The binder covers a patch of an archaeal thioredoxin domain-containing protein (from unclassified Euryarchaeota) where loops and helices present tryptophans and other nonpolar side chains beside several acidic residues. The binder is a nanobody (VHH) of 114 residues, numbered sequentially and not by an antibody scheme. All structures and all effects of mutations are inferred from computational predictions, not measured.

Target sequence: MAAPLEIRTVQDFRREVEGSAEPTVILFTTSWCPFCRRFQPRFVEAATKADVRCAIVYIDDWDNPLWDEYGVEVVPTLVLFEKGKPVHRRDGILGQGLGQRDLEAILARAPAPASA

Starting binder: QVQLVESGGGLVQAGGSLRLSCAASGSIDNIMFTGWYRQAPGKQRELVAAIFFRGATAYADSVKGRFTLSRDNAKNTVYLQMNSLKPEDTAVYYCNVYVDDEYWGQGTQVTVSS

Predicted structure:
């Protein structure tokens, strides 16, 4: 799989995640959070090897509506979307963030690819 | 620029209490994150407690139930109330704040005698 799609606007989130029929694992992230900076390289590495579509969603602005719409209280947060809806999530543990086991757990929940 | 002033450290007997303060001053629009870290001699710096701008707080397991964060938005100040102090809480405590960049305080020494 190629590098994850980078989503930097709410409009692109609506189109690429909420409007997609393809199962997608997203990372809600911010550039200012030290836990995100530590975790995001691991997400990118896993996404390049995964069979599921992956995206990074930047919600840096305090008034980005996605914080409230998806109940994101901490970052980083992993969410699996299917048919434009969240079906599984792993919230960061504040103070530790997300780790490799969280990444493996959510990728294991993603549907197997239809081909092969 | 943001300046951080930490205060409230000192020497206290085991079982005692201290209240640390981290006051942010300067040109501040929004504080997105405040963390208290500590570093004991010979150990790595560890996060003790943190608060996100949306109000979520978290504590290290070793201090949960004994330490409490609170915030005074009018003063741009975050407090760490430390109760039931133990000798193993002895460390330099650092305030870490993110606004538009990351800022650290100079640290304040907390020493808990047995």
């Amino acid at each position: 799989m190629a590098a994850p799609l980078e989503i930097r606007t709410v409009q692109d989130f609506r189109r690429e995640v909420e409007g997609s029929a393809e199962p997608t694992v997203i990372l809600f992230t911010t550039s200012w959070c030290p836990f995100c900076r530590r975790f995001q390289p691991r997400f990118v590495e896993a996404a390049t090897k995964a069979d599921v579509r992956c995206a990074i969603v930047y919600i840096d602005d305090w008034d980005n509506p996605l914080w409230d719409e998806y109940g994101v209280e901490v970052v980083p947060t992993l969410v699996l979307f299917e048919k434009g809806k969240p079906v599984h999530r792993r919230d960061g543990i504040l103070g530790q963030g997300l780790g490799q086991r969280d990444l493996e757990a959510i990728l294991a929940r993603a549907p197997a690819p239809a081909s092969a | 620029q943001v300046q951080l002033v930490e205060s409230g450290g000192g020497l206290v007997q085991a079982g005692g209490s201290l209240r640390l303060s981290c006051a942010a001053s300067g040109s501040i629009d929004n504080i997105m994150f405040t963390g208290w870290y500590r570093q004991a001699p010979g150990k790595q710096r560890e996060l003790v407690a943190a608060i996100f701008f949306r109000g979520a707080t978290a504590y290290a397991d070793s201090v949960k139930g004994r330490f409490t964060l609170s915030r005074d938005n009018a003063k741009n100040t975050v407090y760490l109330q430390m109760n039931s102090l133990k000798p193993e809480d002895t460390a330099v405590y650092y305030c870490n704040v993110y606004v538009d960049d990351e800022y650290w305080g100079q640290g304040t020494q907390v020493t808990v005698s047995s």

At the start, binder Met32, Phe33, Phe52 and Tyr98 gather around target Trp32, while binder Asn30, Met32 and Phe53 meet target Trp62. Each mutant is made from the best design so far, called the parent.

## Mutant 1

With histidine in place of Arg54 and leucine in place of Thr57, both in CDR2, predicted binding is reduced. Arg54 lies against target Trp67, forms salt bridges with Asp68 and Glu73, and hydrogen-bonds to the Val72 backbone, whereas Thr57 only grazes target Leu94. The mutant cannot be placed reliably, but a shorter, mostly neutral histidine seems unlikely to keep those salt bridges.

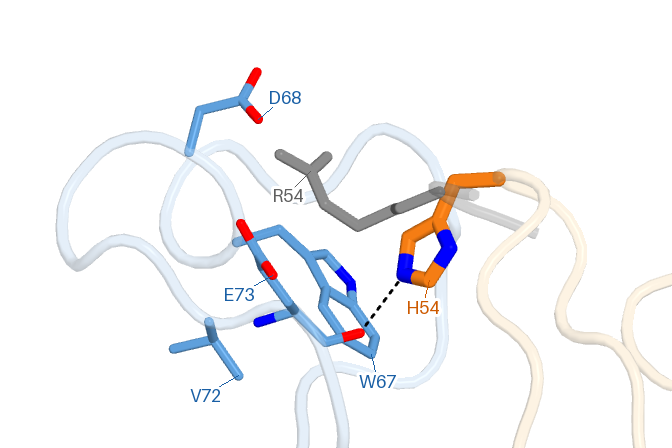
Histidine in place of Arg54 near target Trp67, Asp68 and Glu73, with the old side chain gray, the new orange and target residues blue. Each close-up shows one of several predicted models, with close polar atoms joined by dashes; the text counts only contacts that most of the models share.

## Mutant 2

Judged against the parent, isoleucine in place of Met32, valine in place of Ala50 and asparagine in place of Phe52 confer diminished predicted binding. Met32, in CDR1, contacts target Trp32 and Trp62. In CDR2, Ala50 has no steady partner and Phe52 covers target Trp32, Cys33 and Val74. No dependable pose emerges, although a small polar amide plausibly suits that nonpolar patch poorly.

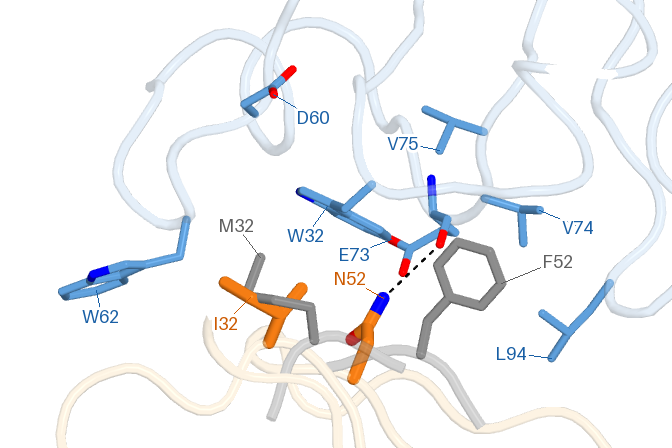
Asparagine in place of Phe52 and isoleucine in place of Met32, near target Trp32, Trp62 and Val74.

## Mutant 3

Lysine in place of Met32 and methionine in place of Phe53 are expected to leave the binder holding less tightly. The Phe53 ring, in CDR2, rests on target Trp62 and Trp67, and a flexible methionine may replace it poorly. The new contacts are uncertain, and this pair alone cannot apportion the loss.

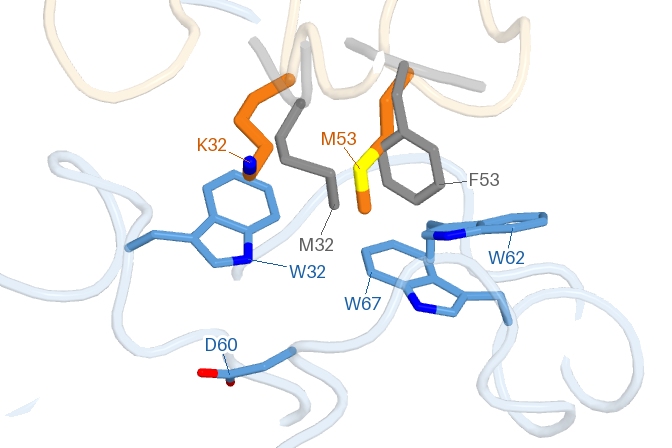
Methionine in place of Phe53 and lysine in place of Met32, near target Trp32, Trp62 and Trp67.

## Mutant 4

With only lysine in place of Met32, predicted binding is about unchanged, and the parent is retained. Lysine keeps the contacts with target Trp32 and Trp62, presumably through its hydrocarbon stem. This points to Met53 as the liability in mutant 3.

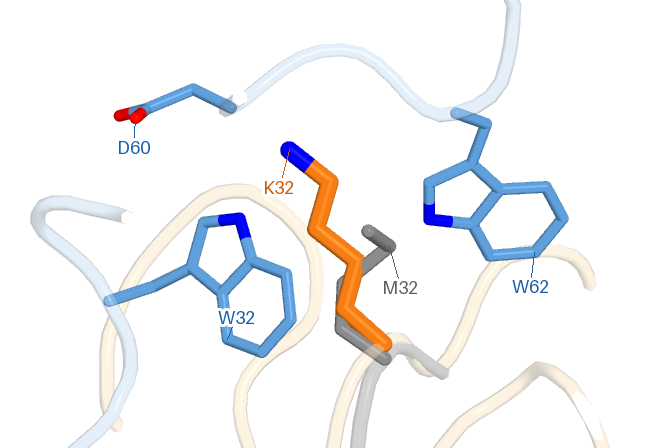
Lysine in place of Met32, near target Trp32, Asp60 and Trp62.

## Mutant 5

Relative to the parent, methionine in place of Phe53 and tryptophan in place of Tyr98 confer weaker modelled binding. Both alter contacts with target tryptophans: Trp62 and Trp67 for Phe53, and Trp32 for Tyr98 in CDR3. No reliable pose is found, but losing the Phe53 ring again appears costly in this parent.

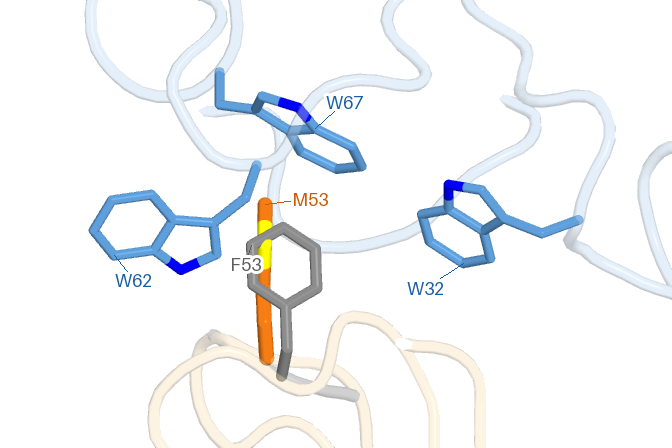
Methionine in place of Phe53, near target Trp32, Trp62 and Trp67.

## Mutant 6

Tyrosine in place of Arg54, methionine in place of Thr57 and glutamine in place of Tyr98 are predicted to leave binding far weaker. The mutant, whose placement is uncertain, lacks both the charge that pairs with target Asp68 and Glu73 and the ring that meets target Trp32. Either loss could matter more than the marginal contact of Thr57.

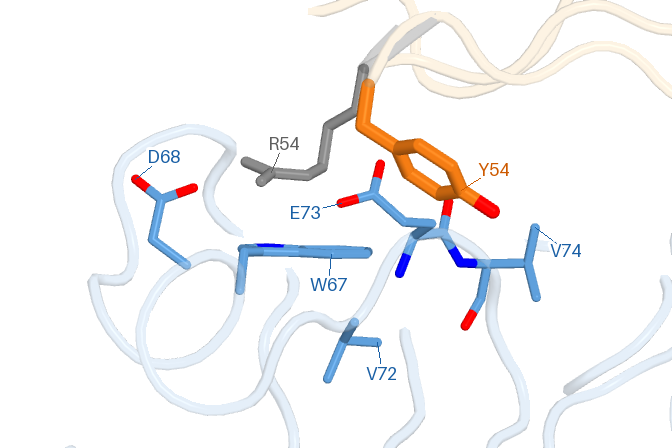
Tyrosine in place of Arg54, laid onto the parent's pose near target Trp67, Asp68 and Glu73.

## Mutant 7

Predicted binding falls with arginine in place of Gly55 and tryptophan in place of Tyr98. Gly55, in CDR2, has no consistent target contact, and Tyr98 leans on target Trp32. A long charged side chain or a larger ring may be hard to accommodate, but without a trustworthy pose the cause stays open.

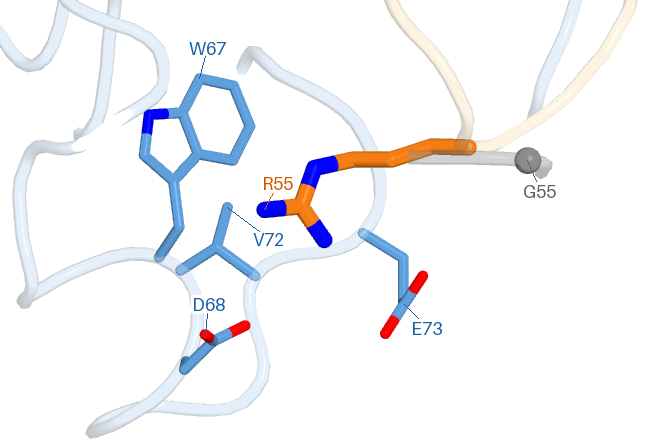
Arginine in place of Gly55, near target Trp67, Asp68 and Glu73.

## Mutant 8

Against the parent, glycine in place of Ala56 confers improved predicted binding and is carried forward. This CDR2 alanine brushes target Glu73, Val74 and Leu94. Glycine brushes only Glu73 and Val74, while binder Arg54 gains packing against target Asp68. Removing the methyl group may free the backbone and let the loop settle more closely.

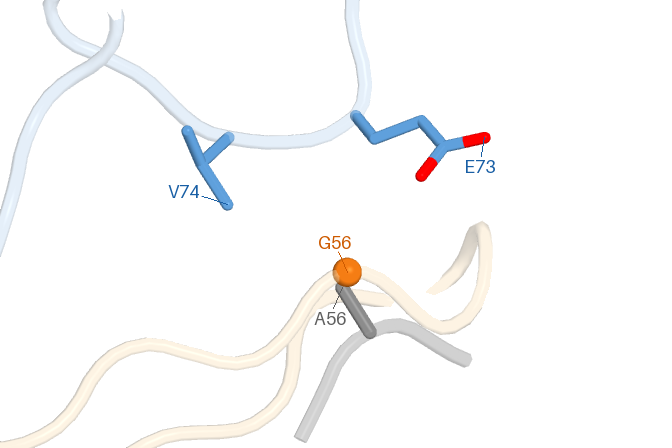
Glycine in place of Ala56, near target Glu73 and Val74.

## Mutant 9

Tryptophan in place of Phe52 and lysine in place of Tyr59 are expected to leave the binder holding far less tightly. In this parent, Phe52 nestles among target Trp32, Cys33, Phe35, Val74 and Val75, while Tyr59, also in CDR2, skims target Leu94 and Gly95. The bulkier indole may not fit, though the mutant's contacts are unresolved.

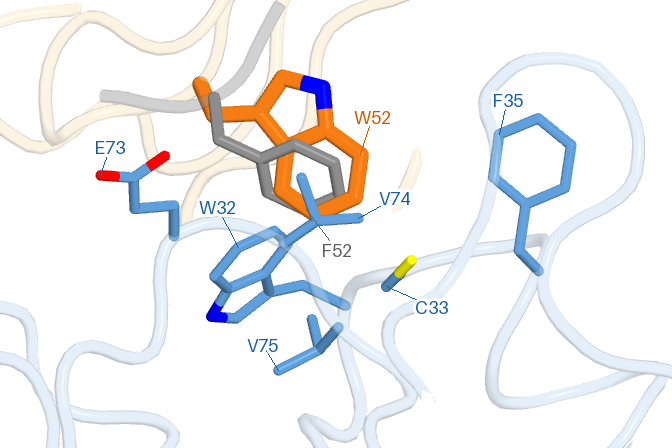
Tryptophan in place of Phe52, near target Trp32, Cys33, Phe35 and Val74.

## Mutant 10

Predicted binding is greatly reduced with tyrosine in place of Arg54 alone. The arginine lies along target Trp67, pairs with Asp68 and hydrogen-bonds to the Val72 backbone. The mutant has no well-defined pose, but the isolated change suggests that an aromatic ring cannot stand in for arginine's charge and hydrogen bonding.

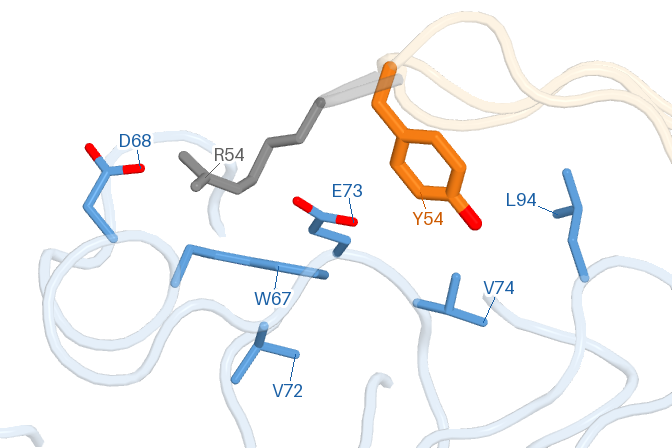
Tyrosine in place of Arg54, near target Trp67, Asp68 and Val72.

## Mutant 11

Compared with the parent, methionine in place of Phe53, methionine in place of Gly55 and tryptophan in place of Tyr98 confer improved modelled binding, and all are kept. The pose shifts. Where glycine had no steady contact, Met55 reaches target Trp32, Trp67, Val74, Val75 and Leu94. Met53 keeps target Trp62 but loses Trp67, and Trp98 meets target Ser31 as well as Trp32. Binder Phe52 trades target Val74 and Val75 for Pro34 and Leu94, and binder Arg54 gains a hydrogen bond to the target Trp62 backbone.

Met53 and Trp98 fare poorly together in mutant 5, so Met55 filling a nonpolar hollow is a plausible source of the gain. However, Gly56 is also present now, and no mutant isolates Met55.

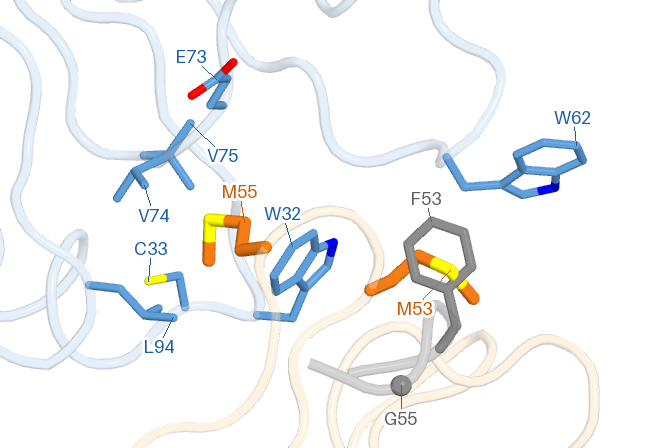
Methionines in place of Gly55 and Phe53, with the old binder laid onto the new pose near target Trp32, Trp62, Val74 and Leu94.

## Mutant 12

Lysine in place of Met32 and isoleucine in place of Thr57 are predicted to make binding far tighter, and both are carried forward. Lys32 retains the contact with target Trp32 and adds a salt bridge to Asp61, which binder Met53 now also touches. Ile57, like threonine, only grazes target Leu94. The same lysine is neutral in mutant 4, so the shifted pose may be what makes its charge useful, although Ile57 could contribute.

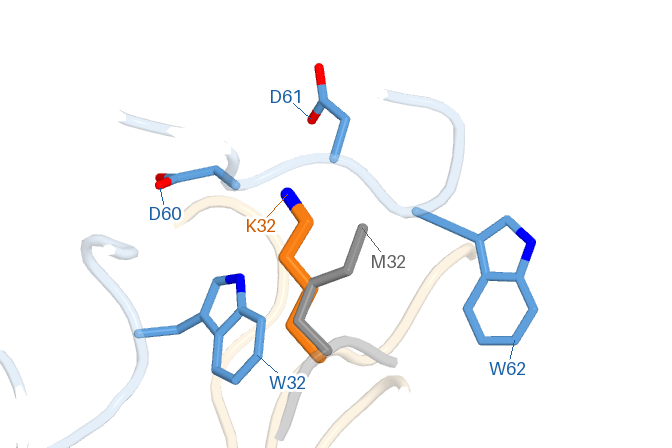
Lysine in place of Met32, near target Trp32, Asp61 and Trp62.

## Mutant 13

With phenylalanine in place of Gly56, predicted binding drops sharply. Glycine makes only glancing contact with target Leu94, and the mutant cannot be positioned with confidence. Since glycine also outperforms alanine, this position seems to need minimal bulk or a flexible backbone.

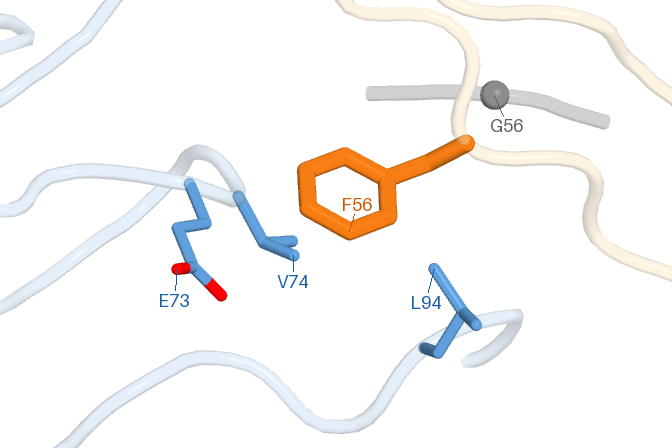
Phenylalanine in place of Gly56, near target Glu73, Val74 and Leu94.

## Mutant 14

Judged against the parent, valines in place of Met55 and Trp98 confer greatly diminished predicted binding. Short, branched valine probably cannot span the hollow between target Trp32, Trp67 and Leu94 as methionine does, or cover target Ser31 and Trp32 as tryptophan does. The pose is unresolved, and the two effects cannot be separated.

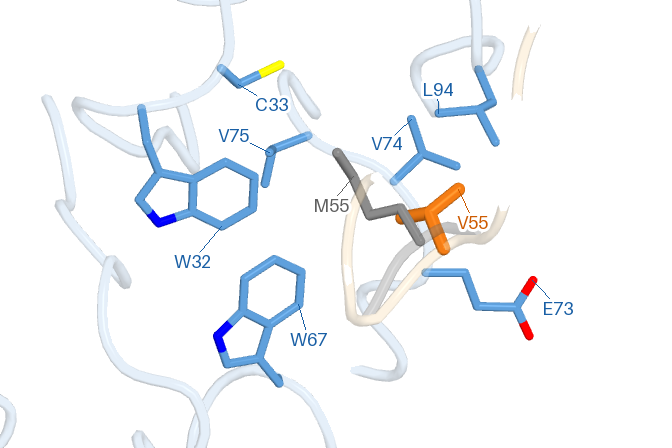
Valine in place of Met55, laid onto the parent's pose near target Trp32, Trp67, Val74 and Leu94.

## Mutant 15

Lysine in place of Ile57 is expected to leave the binder holding about as tightly, so isoleucine stays. Either side chain merely skims target Leu94. Tolerance of both a charged and a nonpolar residue suggests a peripheral position, and favors Lys32 as the main contributor in mutant 12.

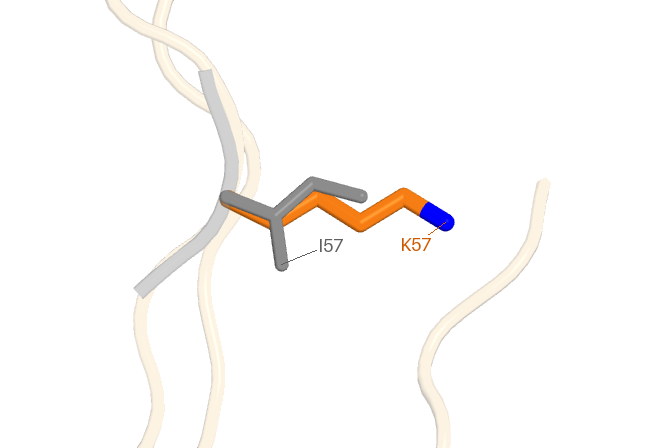
Lysine in place of Ile57, with no target residue near enough to draw.

## Mutant 16

Modelled binding is much reduced with tyrosine in place of Lys32, alanine in place of Met55 and aspartate in place of Glu102. Tyrosine cannot form the salt bridge to target Asp61, and alanine offers little to the nonpolar hollow. Glu102, in CDR3, pairs with target Arg37, which the shorter aspartate may not reach. No reliable pose shows which loss dominates.

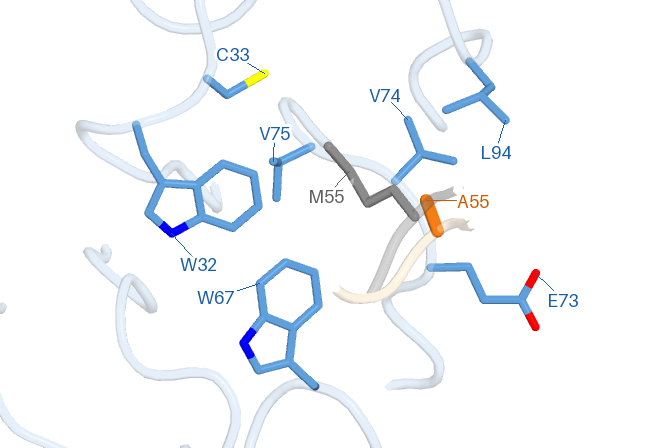
Alanine in place of Met55, near target Trp32, Trp67, Val74 and Leu94.

## Mutant 17

Relative to the parent, methionine in place of Lys32 and leucine in place of Arg54 confer weaker predicted binding. Both new side chains rest on target Trp32 and Trp62, and Leu54 also on Trp67, but the salt bridges to target Asp61 and Asp68 and the hydrogen bond to Trp62 disappear. Binder Met53 and Met55 lose target Trp32, and Met53 also loses Asp61. Nonpolar contact apparently does not compensate for the polar interactions.

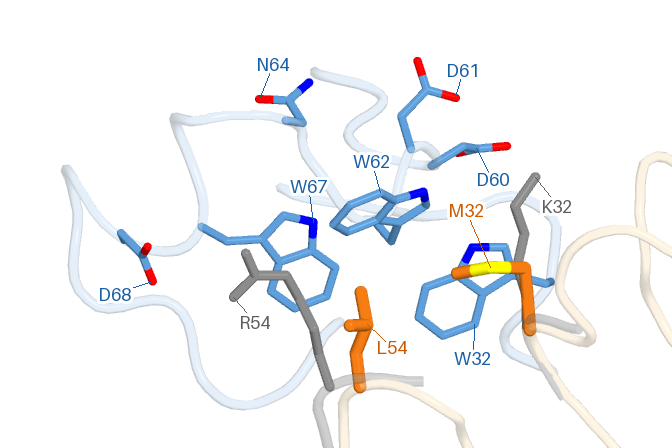
Leucine in place of Arg54 and methionine in place of Lys32, near target Trp32, Asp61, Trp62 and Asp68.

## Mutant 18

Phenylalanine in place of Met53 and leucine in place of Met55 are predicted to leave binding far looser. Phe53 keeps target Trp62 but not Trp32 or Asp61. Leu55 lies against target Trp62 and Glu73, outside the hollow that methionine fills. Binder Lys32 gains target Trp62, while binder Ala58 loses target Leu94. Branched leucine may fit the hollow poorly, or the ring that suits the starting pose may displace the loop here.

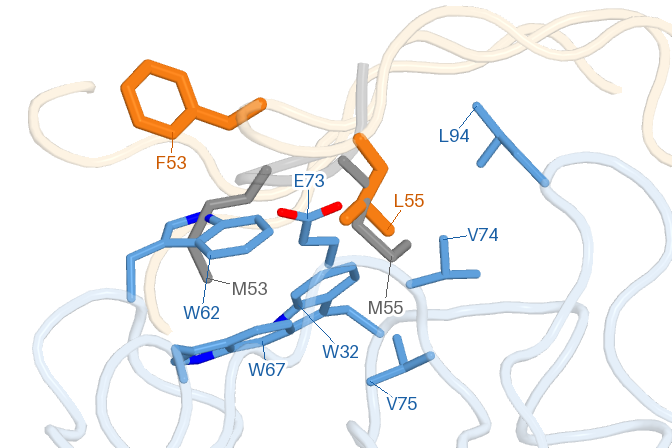
Leucine in place of Met55 and phenylalanine in place of Met53, near target Trp32, Trp62, Glu73 and Leu94.

## Mutant 19

Predicted binding falls steeply with phenylalanine in place of Arg54 and leucine in place of Ala58. Phenylalanine can supply neither the salt bridge to target Asp68 nor a side-chain hydrogen bond to Trp62. Ala58, in CDR2, already sits against target Leu94, where leucine may be crowded. With the pose undetermined, both explanations remain inferences.

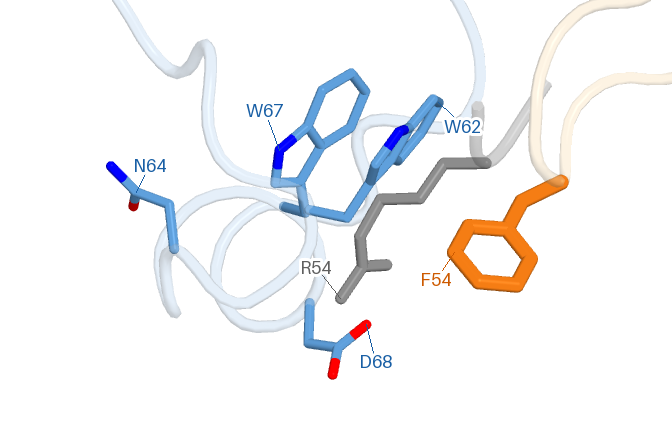
Phenylalanine in place of Arg54, near target Trp62, Trp67 and Asp68.

## Overall design and target preferences

The best design is mutant 12, predicted to bind far better than the start. It carries Lys32, Met53, Met55, Gly56, Ile57 and Trp98.

Final binder: QVQLVESGGGLVQAGGSLRLSCAASGSIDNIKFTGWYRQAPGKQRELVAAIFMRMGIAYADSVKGRFTLSRDNAKNTVYLQMNSLKPEDTAVYYCNVWVDDEYWGQGTQVTVSS

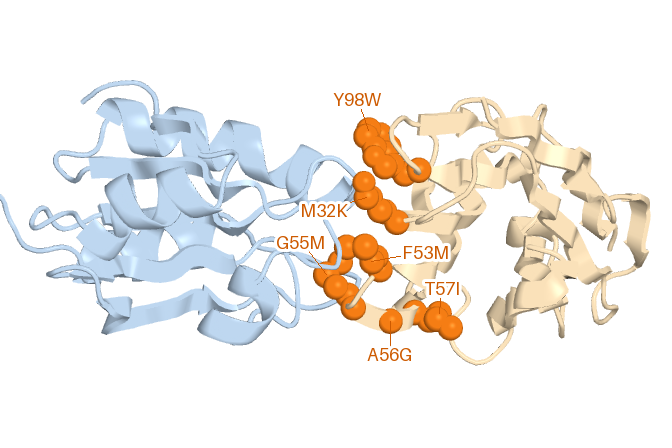
The final complex, with the target pale blue, the binder pale orange and side chains that differ from the start as orange spheres.

The predictions favor a binder that surrounds target Trp32 with aromatic and flexible nonpolar side chains, here Phe33, Phe52, Met53, Met55 and Trp98. CDR2 carries most of the interface, with long, unbranched Met55 extending to target Trp67, Val74, Val75 and Leu94. At the margins, framework Leu47 meets target Phe35 and binder Ala58 meets target Leu94.

Around this core they favor complementary charges: binder Arg54 with target Asp68, binder Lys32 with target Asp61 and, less directly tested, binder Glu102 with target Arg37. Binder position 56 does best as glycine, while position 57 accepts isoleucine or lysine.

The clearest things to avoid are tyrosine at binder position 54 and bulk at 56, each tested alone. Combined mutations also argue against other uncharged residues at 54, short or branched residues at 55, and asparagine or tryptophan at 52. Preferences at 32 and 53 appear to depend on the pose, so a mutation that brings no predicted gain in one parent can merit another test once its neighbors change.